User: The target is a DUF523 domain-containing protein from Bacillota.

Target sequence: MRSKKIILTSHCILNQNSVVESLARAKGAFGFVKDLVESGVGIIQLPCPEFRFLGITRKPMEKADYDNPEYRKLCQKLFMPVLEDLLVYIENGYEFCGIIGINQSPTCSISGNRGVFMEEIFKLLSSKGIEPKYFEVPEDYNDEKDSAKLFDKIKNTLGL

Starting minibinder: GDEFERRGREAYMRLLDRKDELDADPDVLEFVFRRFQRRLERTRDEYAGDPDELREKMERAVEFFEDKMRHIEEMLEEEARRRQ

Predicted structure:
Amino acid sequence: MRSKKIILTSHCILNQNSVVESLARAKGAFGFVKDLVESGVGIIQLPCPEFRFLGITRKPMEKADYDNPEYRKLCQKLFMPVLEDLLVYIENGYEFCGIIGINQSPTCSISGNRGVFMEEIFKLLSSKGIEPKYFEVPEDYNDEKDSAKLFDKIKNTLGL
Amino acid sequence: GDEFERRGREAYMRLLDRKDELDADPDVLEFVFRRFQRRLERTRDEYAGDPDELREKMERAVEFFEDKMRHIEEMLEEEARRRQ
Repeated sequence: MRSKKIILTSHCILNQNSVVESLARAKGAFGFVKDLVESGVGIIQLPCPEFRFLGITRKPMEKADYDNPEYRKLCQKLFMPVLEDLLVYIENGYEFCGIIGINQSPTCSISGNRGVFMEEIFKLLSSKGIEPKYFEVPEDYNDEKDSAKLFDKIKNTLGL
Repeated sequence: GDEFERRGREAYMRLLDRKDELDADPDVLEFVFRRFQRRLERTRDEYAGDPDELREKMERAVEFFEDKMRHIEEMLEEEARRRQ
């Protein structure tokens, strides 16, 4: 039986190998991803614009370093196939539960100084009348200590 | 007060002092340290009216940063061993 529930996640939540090495917080996926899988929600992993734009050897940068028309066009291009699929799910009665992002990320933060990719994503979603719920992995999330506690918060916030 | 910034700075400087030994990029270390400093500033602003919560959040922030410095150090030590 399909859950008919969909979430979007930032790329690195499922793949910490894409993160600037000095900022990585887990070997691969964050530990709470196991709980997401077990909940039965369908997970759509977003591409990583930083990885696509600058590659695996990139150094850590701030939002201002990414905030240019070329990067924004890349972000739009990367999201369009995801948006197309999401609209099909929604038109067929599937629940879009929300987006999991990364607090304080220049690309994937949602609250406060919103990351460039999320600004483009939310703009495109809003143009389709979609205002999603969201959750952010905290800046000080410790994958060894906080995984179960974070999943409880994700579940409550996104209605999983 | 500044005990948390001092602890973080000590951890940062210990690794920075090894930068030539470990072939570390000092710009990356400085970026991570400045991000930690901004975290402390936000925490002080956010919890200014709640001394117990403020102390708890400041402790968590510096512990996270100390763990990050150890992680980076271990990573660099492994890379140095592979070059031998």

Advisor: The structures and binding effects described here, however plausible, are computed rather than measured.

User: The binder's Arg35, in helix 2, forms a salt bridge with target Glu139. Does the R35L variant bind more tightly than the starting design?

Advisor: No, it is predicted to bind about as tightly. Leucine only grazes target Leu23, so the lost bridge seems dispensable. The starting design remains the running best.

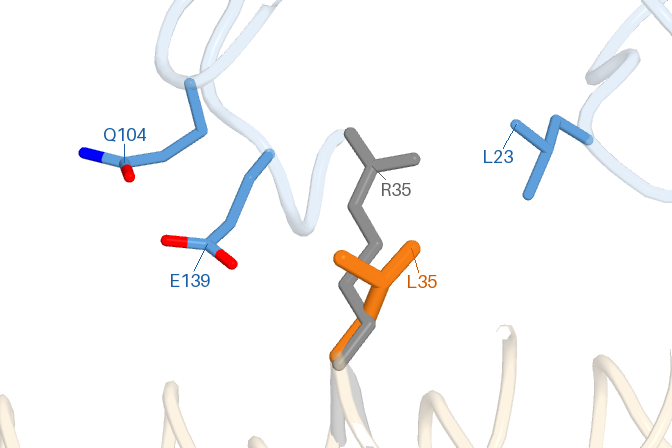
R35L beside target Leu23, Gln104 and Glu139, with the old side chain gray, the new one orange and target residues blue. Each close-up shows one of several predicted models, with close polar atoms joined by dashes; the text follows the consensus of the predictions, so the two can differ.

User: Binder Glu79, in helix 3, lies near the like charge of target Glu21. I'm deciding whether to order E79I. Does it bind better or worse?

Advisor: Neither, the prediction is about the same. Isoleucine just brushes target Glu21, and the repulsion it removes is probably minor. Glu79 stays.

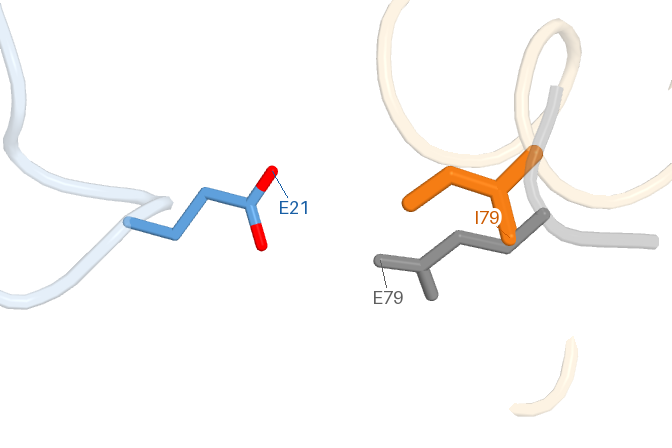
E79I beside target Glu21.

User: Binder Phe31, in helix 2, rests against target Pro60, Met61 and Glu62. Should F31S be considered a downgrade?

Advisor: Yes, a predicted downgrade, so it is dropped. The variant cannot be placed reliably on the target. Small, polar serine likely cannot replace the ring's broad contact with that loop.

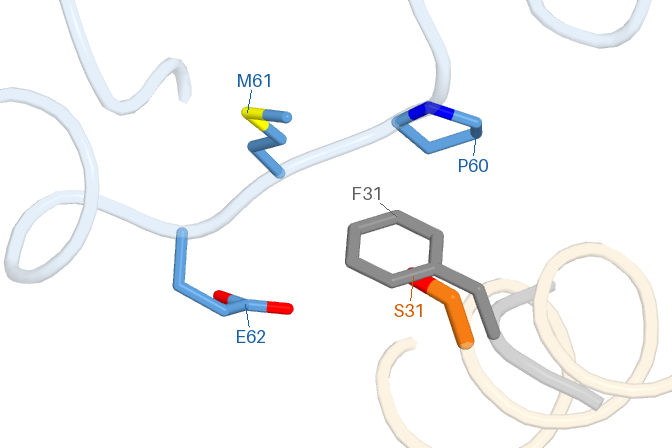
F31S with target Pro60, Met61 and Glu62.

User: Binder Arg42, in helix 2, lies against target Gln104 and pairs with Glu139. Is binding impaired by R42Y?

Advisor: Yes, predicted binding is impaired, and Arg42 stays. Tyrosine finds no lasting partner. Binder Arg35 gains a salt bridge to target Glu62, and binder His71 a hydrogen bond to the backbone of target Ala24, but these apparently don't compensate.

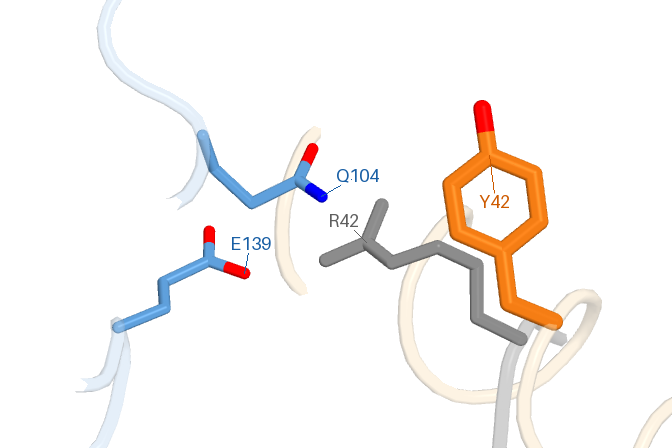
R42Y with target Gln104 and Glu139.

User: Binder Arg39, in helix 2, packs and forms a salt bridge with target Asp140. Does R39H bind more tightly than the running best?

Advisor: Yes, far more tightly in the prediction, making it the new running best. Histidine fits against target Glu139 and Asp140 and hydrogen-bonds to Glu139, while binder Phe64 gains contact with target Tyr141. A shorter side chain may let this acidic loop settle more snugly against the binder.

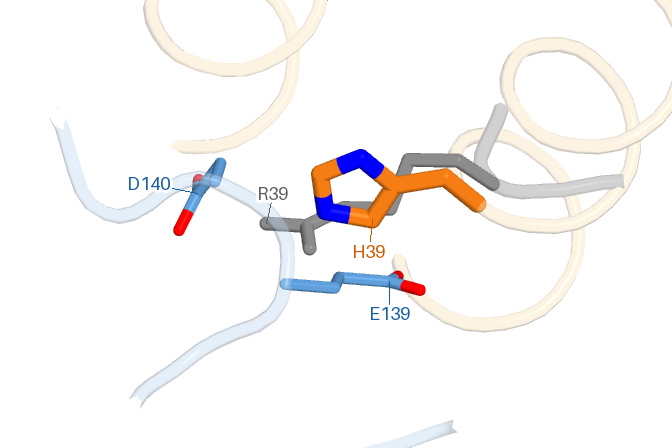
R39H with target Glu139 and Asp140.

User: Binder His39 now holds target Glu139 and Asp140, while binder Ala61, in helix 3, skims Asp140. Does H39R+A61Y bind better or worse?

Advisor: Far worse; predicted binding drops sharply, and neither edit is kept. Binder Arg39 and Arg35 bridge to target Glu139, and the tyrosine meets Asp140. However, binder Arg42 loses its packing against target Gln104, and binder Arg60 its hydrogen bond to the backbone of target Asp140. Restoring arginine plausibly hurts, though tyrosine's share is unresolved.

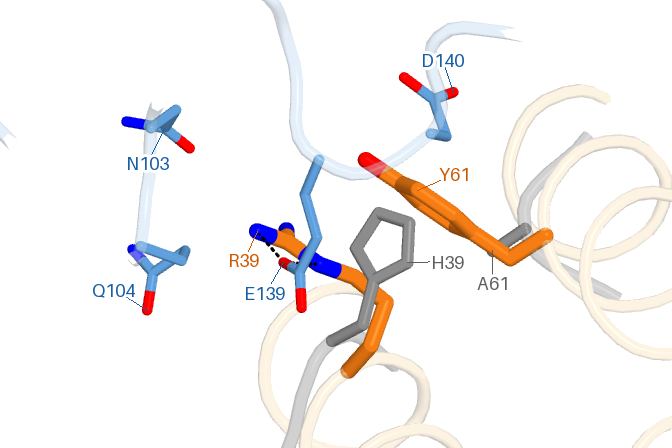
H39R+A61Y with target Asn103, Gln104, Glu139 and Asp140.

User: In binder helix 3, Met75 touches target Glu21, and Glu79 currently has no stable contact. Is M75R+E79R a downgrade?

Advisor: No, essentially a lateral move in the prediction, and it isn't adopted. Arg75 forms a salt bridge with target Glu21, while Arg79 stays unengaged. Competition from water may leave that charge pair worth little.

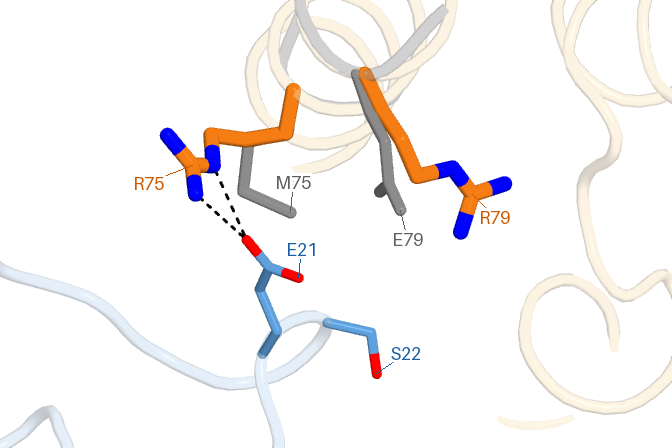
M75R+E79R with target Glu21 and Ser22.

User: Binder Val28, in helix 2, sits against target Pro60. Is binding impaired by V28E?

Advisor: No, predicted binding is preserved, and the running best is unchanged. Glutamate keeps target Pro60, touches and hydrogen-bonds to Ser22, and pairs with Lys59. The cost of stripping water from its charge may offset these gains.

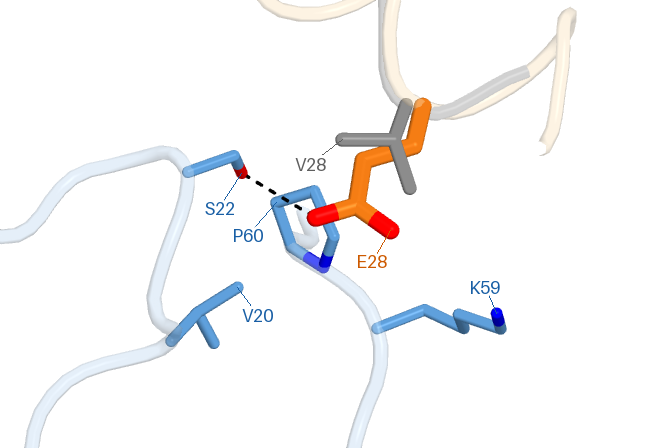
V28E with target Val20, Ser22, Lys59 and Pro60.

User: Binder Thr43, in helix 2, makes no consistent target contact. Does T43L bind more tightly?

Advisor: No, about as tightly by the prediction, so Thr43 stays. Leucine doesn't engage the target either, which probably explains the indifference.

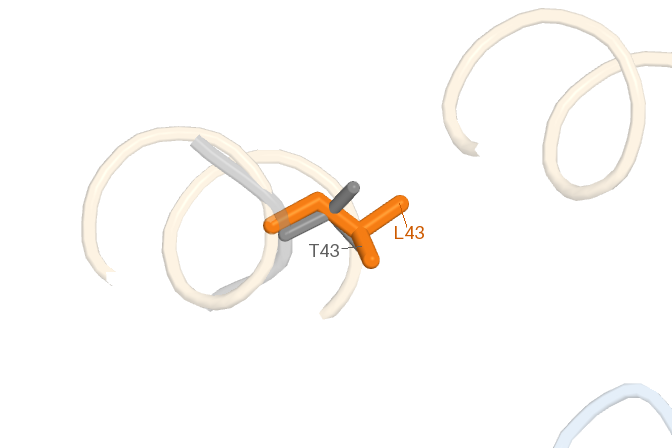
T43L, with no target residue near enough to draw.

User: Binder Arg35 now grazes target Asn103, Gln104 and Glu139, while binder His39 hydrogen-bonds to Glu139 and lies against it and Asp140. Is R35K+H39L better or worse?

Advisor: Neither, computed binding is about the same, and the pair is set aside. Lysine touches target Leu23 and bridges to Glu139, and leucine rests on Asp140. Histidine's hydrogen bond may be dispensable, or lysine may compensate.

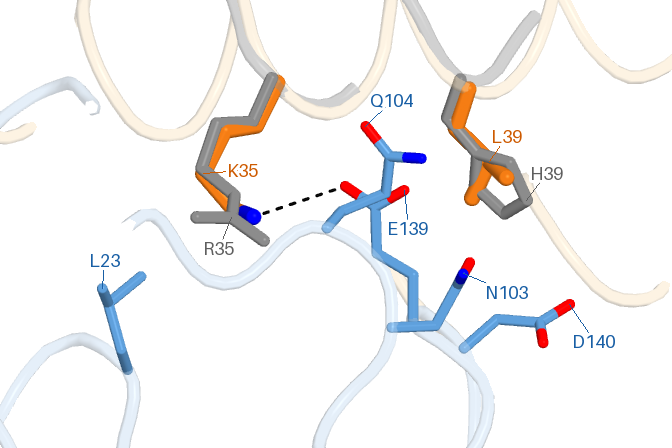
R35K+H39L with target Leu23, Asn103, Gln104, Glu139 and Asp140.

User: Binder Met75 still leans on target Glu21. Should M75R alone count as a downgrade?

Advisor: No, it is modelled as a lateral move, so Met75 stays. Arginine keeps the packing and adds a salt bridge to target Glu21, again suggesting that charge pairing here buys little.

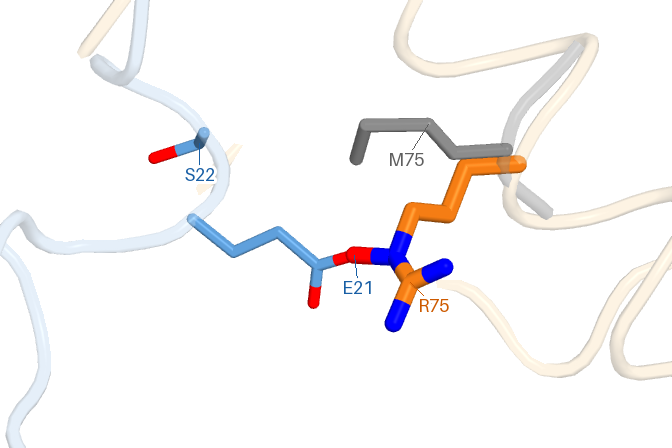
M75R with target Glu21 and Ser22.

User: Binder His39 engages target Glu139 and Asp140, whereas binder Val62, in helix 3, has no regular target partner. Is binding impaired by H39L+V62L?

Advisor: No, it is predicted to be preserved, though neither edit carries forward. Leu39 contacts target Asp140, Leu62 stays uninvolved, and binder Glu63 gains a salt bridge to target Lys145. Both leucine variants hold up, so replacing Arg39 may matter more than gaining histidine's hydrogen bond.

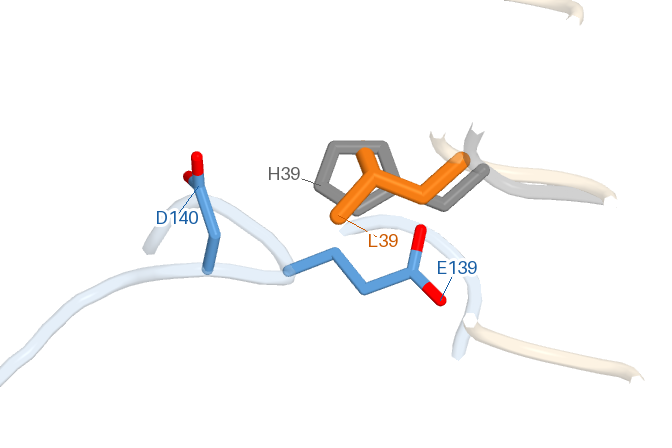
H39L with target Glu139 and Asp140.

User: Asp25, in a binder loop, forms a salt bridge with target Lys59. Does D25E bind more tightly?

Advisor: No, it is expected to bind about as tightly, and Asp25 stays. Glutamate hardly reaches target Lys59, but binder Asp27 takes over the bridge, probably covering the loss.

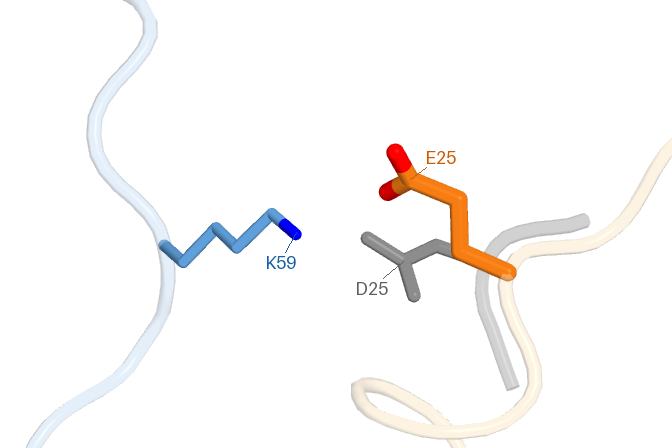
D25E beside target Lys59.

User: Binder Val32, in helix 2, brushes target Ser22 and Leu23. Binder Lys68, in helix 3, hydrogen-bonds to the backbone of both and of Ala24. Would V32I+K68Q bind better or worse?

Advisor: Better; predicted binding improves, and both edits join the running best. Isoleucine nestles against target Leu23, glutamine only skims Ser22 and Leu23, and binder Val28 gains contact with target Lys59. Added nonpolar packing may outweigh the lost hydrogen bonds, but neither edit can be credited alone.

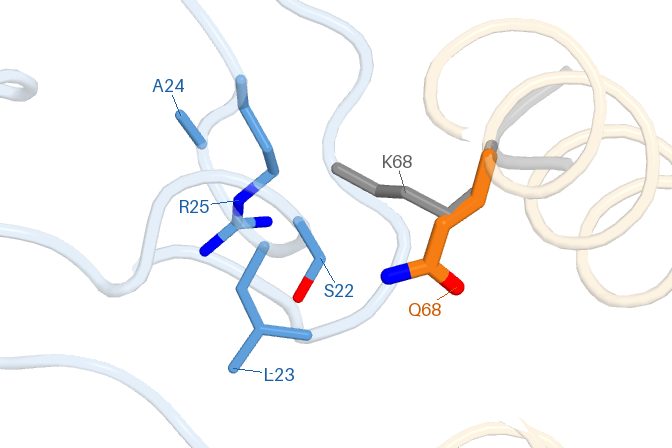
K68Q with target Ser22, Leu23, Ala24 and Arg25.

User: Binder Phe31 covers target Pro60, Met61 and Glu62, and binder Ala61 lightly touches target Asp140. Is F31I+A61R a downgrade?

Advisor: Yes, a computed downgrade, so both are dropped. Isoleucine retains only target Pro60, while the new arginine packs and pairs with Asp140. Binder Arg35 gains bonds to the target's Met61 backbone and Glu62, but binder Arg42 loses a hydrogen bond to target Gln104. Losing the ring is a plausible cause, as with F31S, though either edit could contribute.

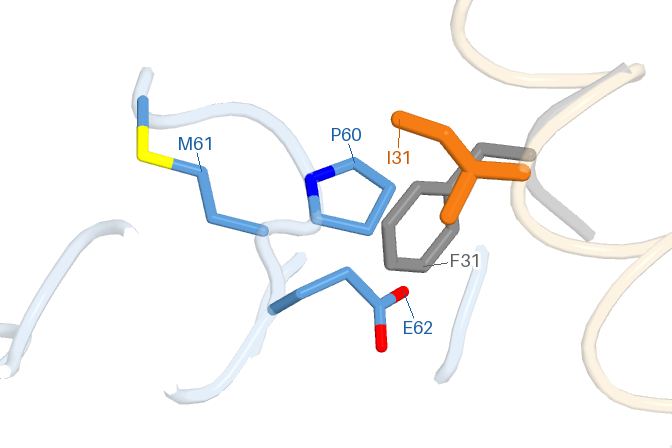
F31I with target Pro60, Met61 and Glu62.

User: Binder Phe64, in helix 3, presses against target Arg25, Asp140 and Tyr141. Is binding impaired by F64L?

Advisor: Yes, severely in the prediction, so Phe64 stays. Leucine reaches only target Asp140. The larger, flat ring seems necessary to span the loops carrying target Arg25 and Tyr141.

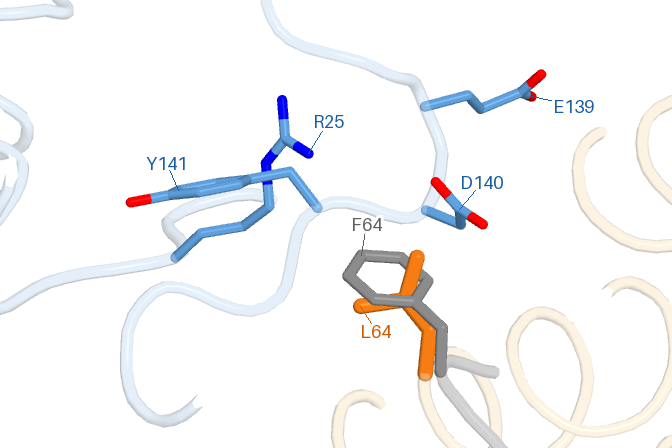
F64L with target Arg25, Glu139, Asp140 and Tyr141.

User: Binder Ala61 makes only glancing contact with target Asp140. Does A61M bind more tightly?

Advisor: No, less tightly by the prediction, and Ala61 stays. Methionine's contact with target Asp140 is equally marginal, and binder Arg42 loses its hydrogen bond to target Gln104. Every variant enlarging Ala61 weakens that contact, suggesting that bulk here shifts how the binder sits.

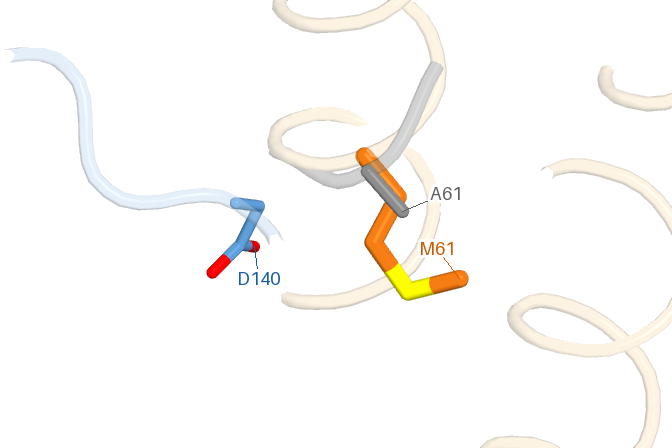
A61M beside target Asp140.

User: Binder Val28 now rests on target Lys59 and Pro60, while binder Arg35 grazes target Leu23 and Gln104. Does V28E+R35K bind better or worse?

Advisor: Better; predicted binding improves, and this becomes the running best. Glutamate hydrogen-bonds to target Ser22, pairs with Lys59 and keeps Pro60, while the new lysine has no persistent contact. V28E alone makes similar contacts without benefit in the earlier design, so contacts don't fully explain the gain. It may depend on R35K or on V32I+K68Q.

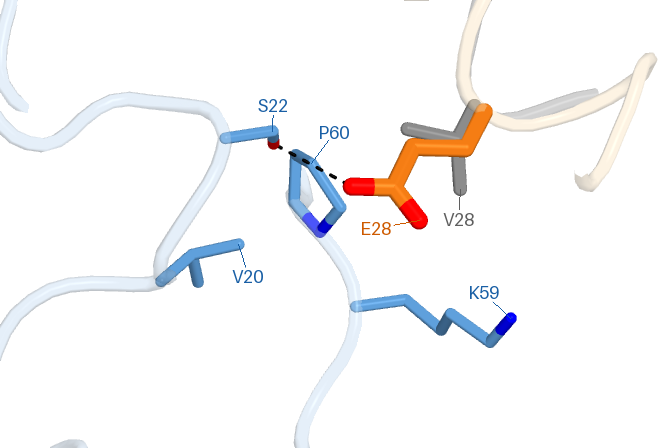
V28E with target Val20, Ser22, Lys59 and Pro60.

User: Which design is best overall?

Advisor: The one carrying V28E+V32I+R35K+R39H+K68Q. It is predicted to bind far better than the start, with a confidently modelled interface.

Its sequence: GDEFERRGREAYMRLLDRKDELDADPDELEFIFRKFQRHLERTRDEYAGDPDELREKMERAVEFFEDQMRHIEEMLEEEARRRQ

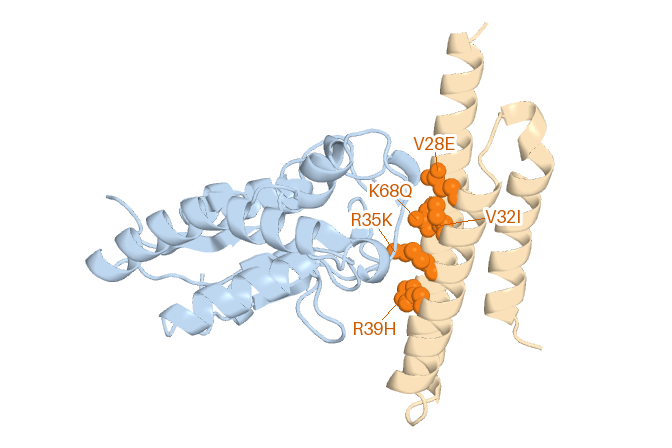
The final complex, with the target pale blue, the binder pale orange and side chains that differ from the start as orange spheres.

User: What does this target want from a binder?

Advisor: The predictions favor aromatic rings laid across its loops: binder Phe31 on target Pro60, Met61 and Glu62, and binder Phe64 on target Arg25, Asp140 and Tyr141. Facing target Glu139 and Asp140, they favor histidine over arginine at binder position 39, with leucine apparently tolerated. They also favor keeping binder Arg42 against target Gln104 and Glu139. Binder Arg60 pairs with target Asp140 and Asp146, though no edit tests it.

Around target Ser22, Leu23 and Lys59, the favored binder residues come in pairs: nonpolar Ile32 with neutral Gln68, and acidic Glu28 with Lys35.

The predictions argue against shrinking either ring, swapping binder Arg42 for tyrosine, or enlarging binder Ala61. They show little reward for matching the charge of target Glu21. Overall, they favor a close fit to the loops over simply adding salt bridges.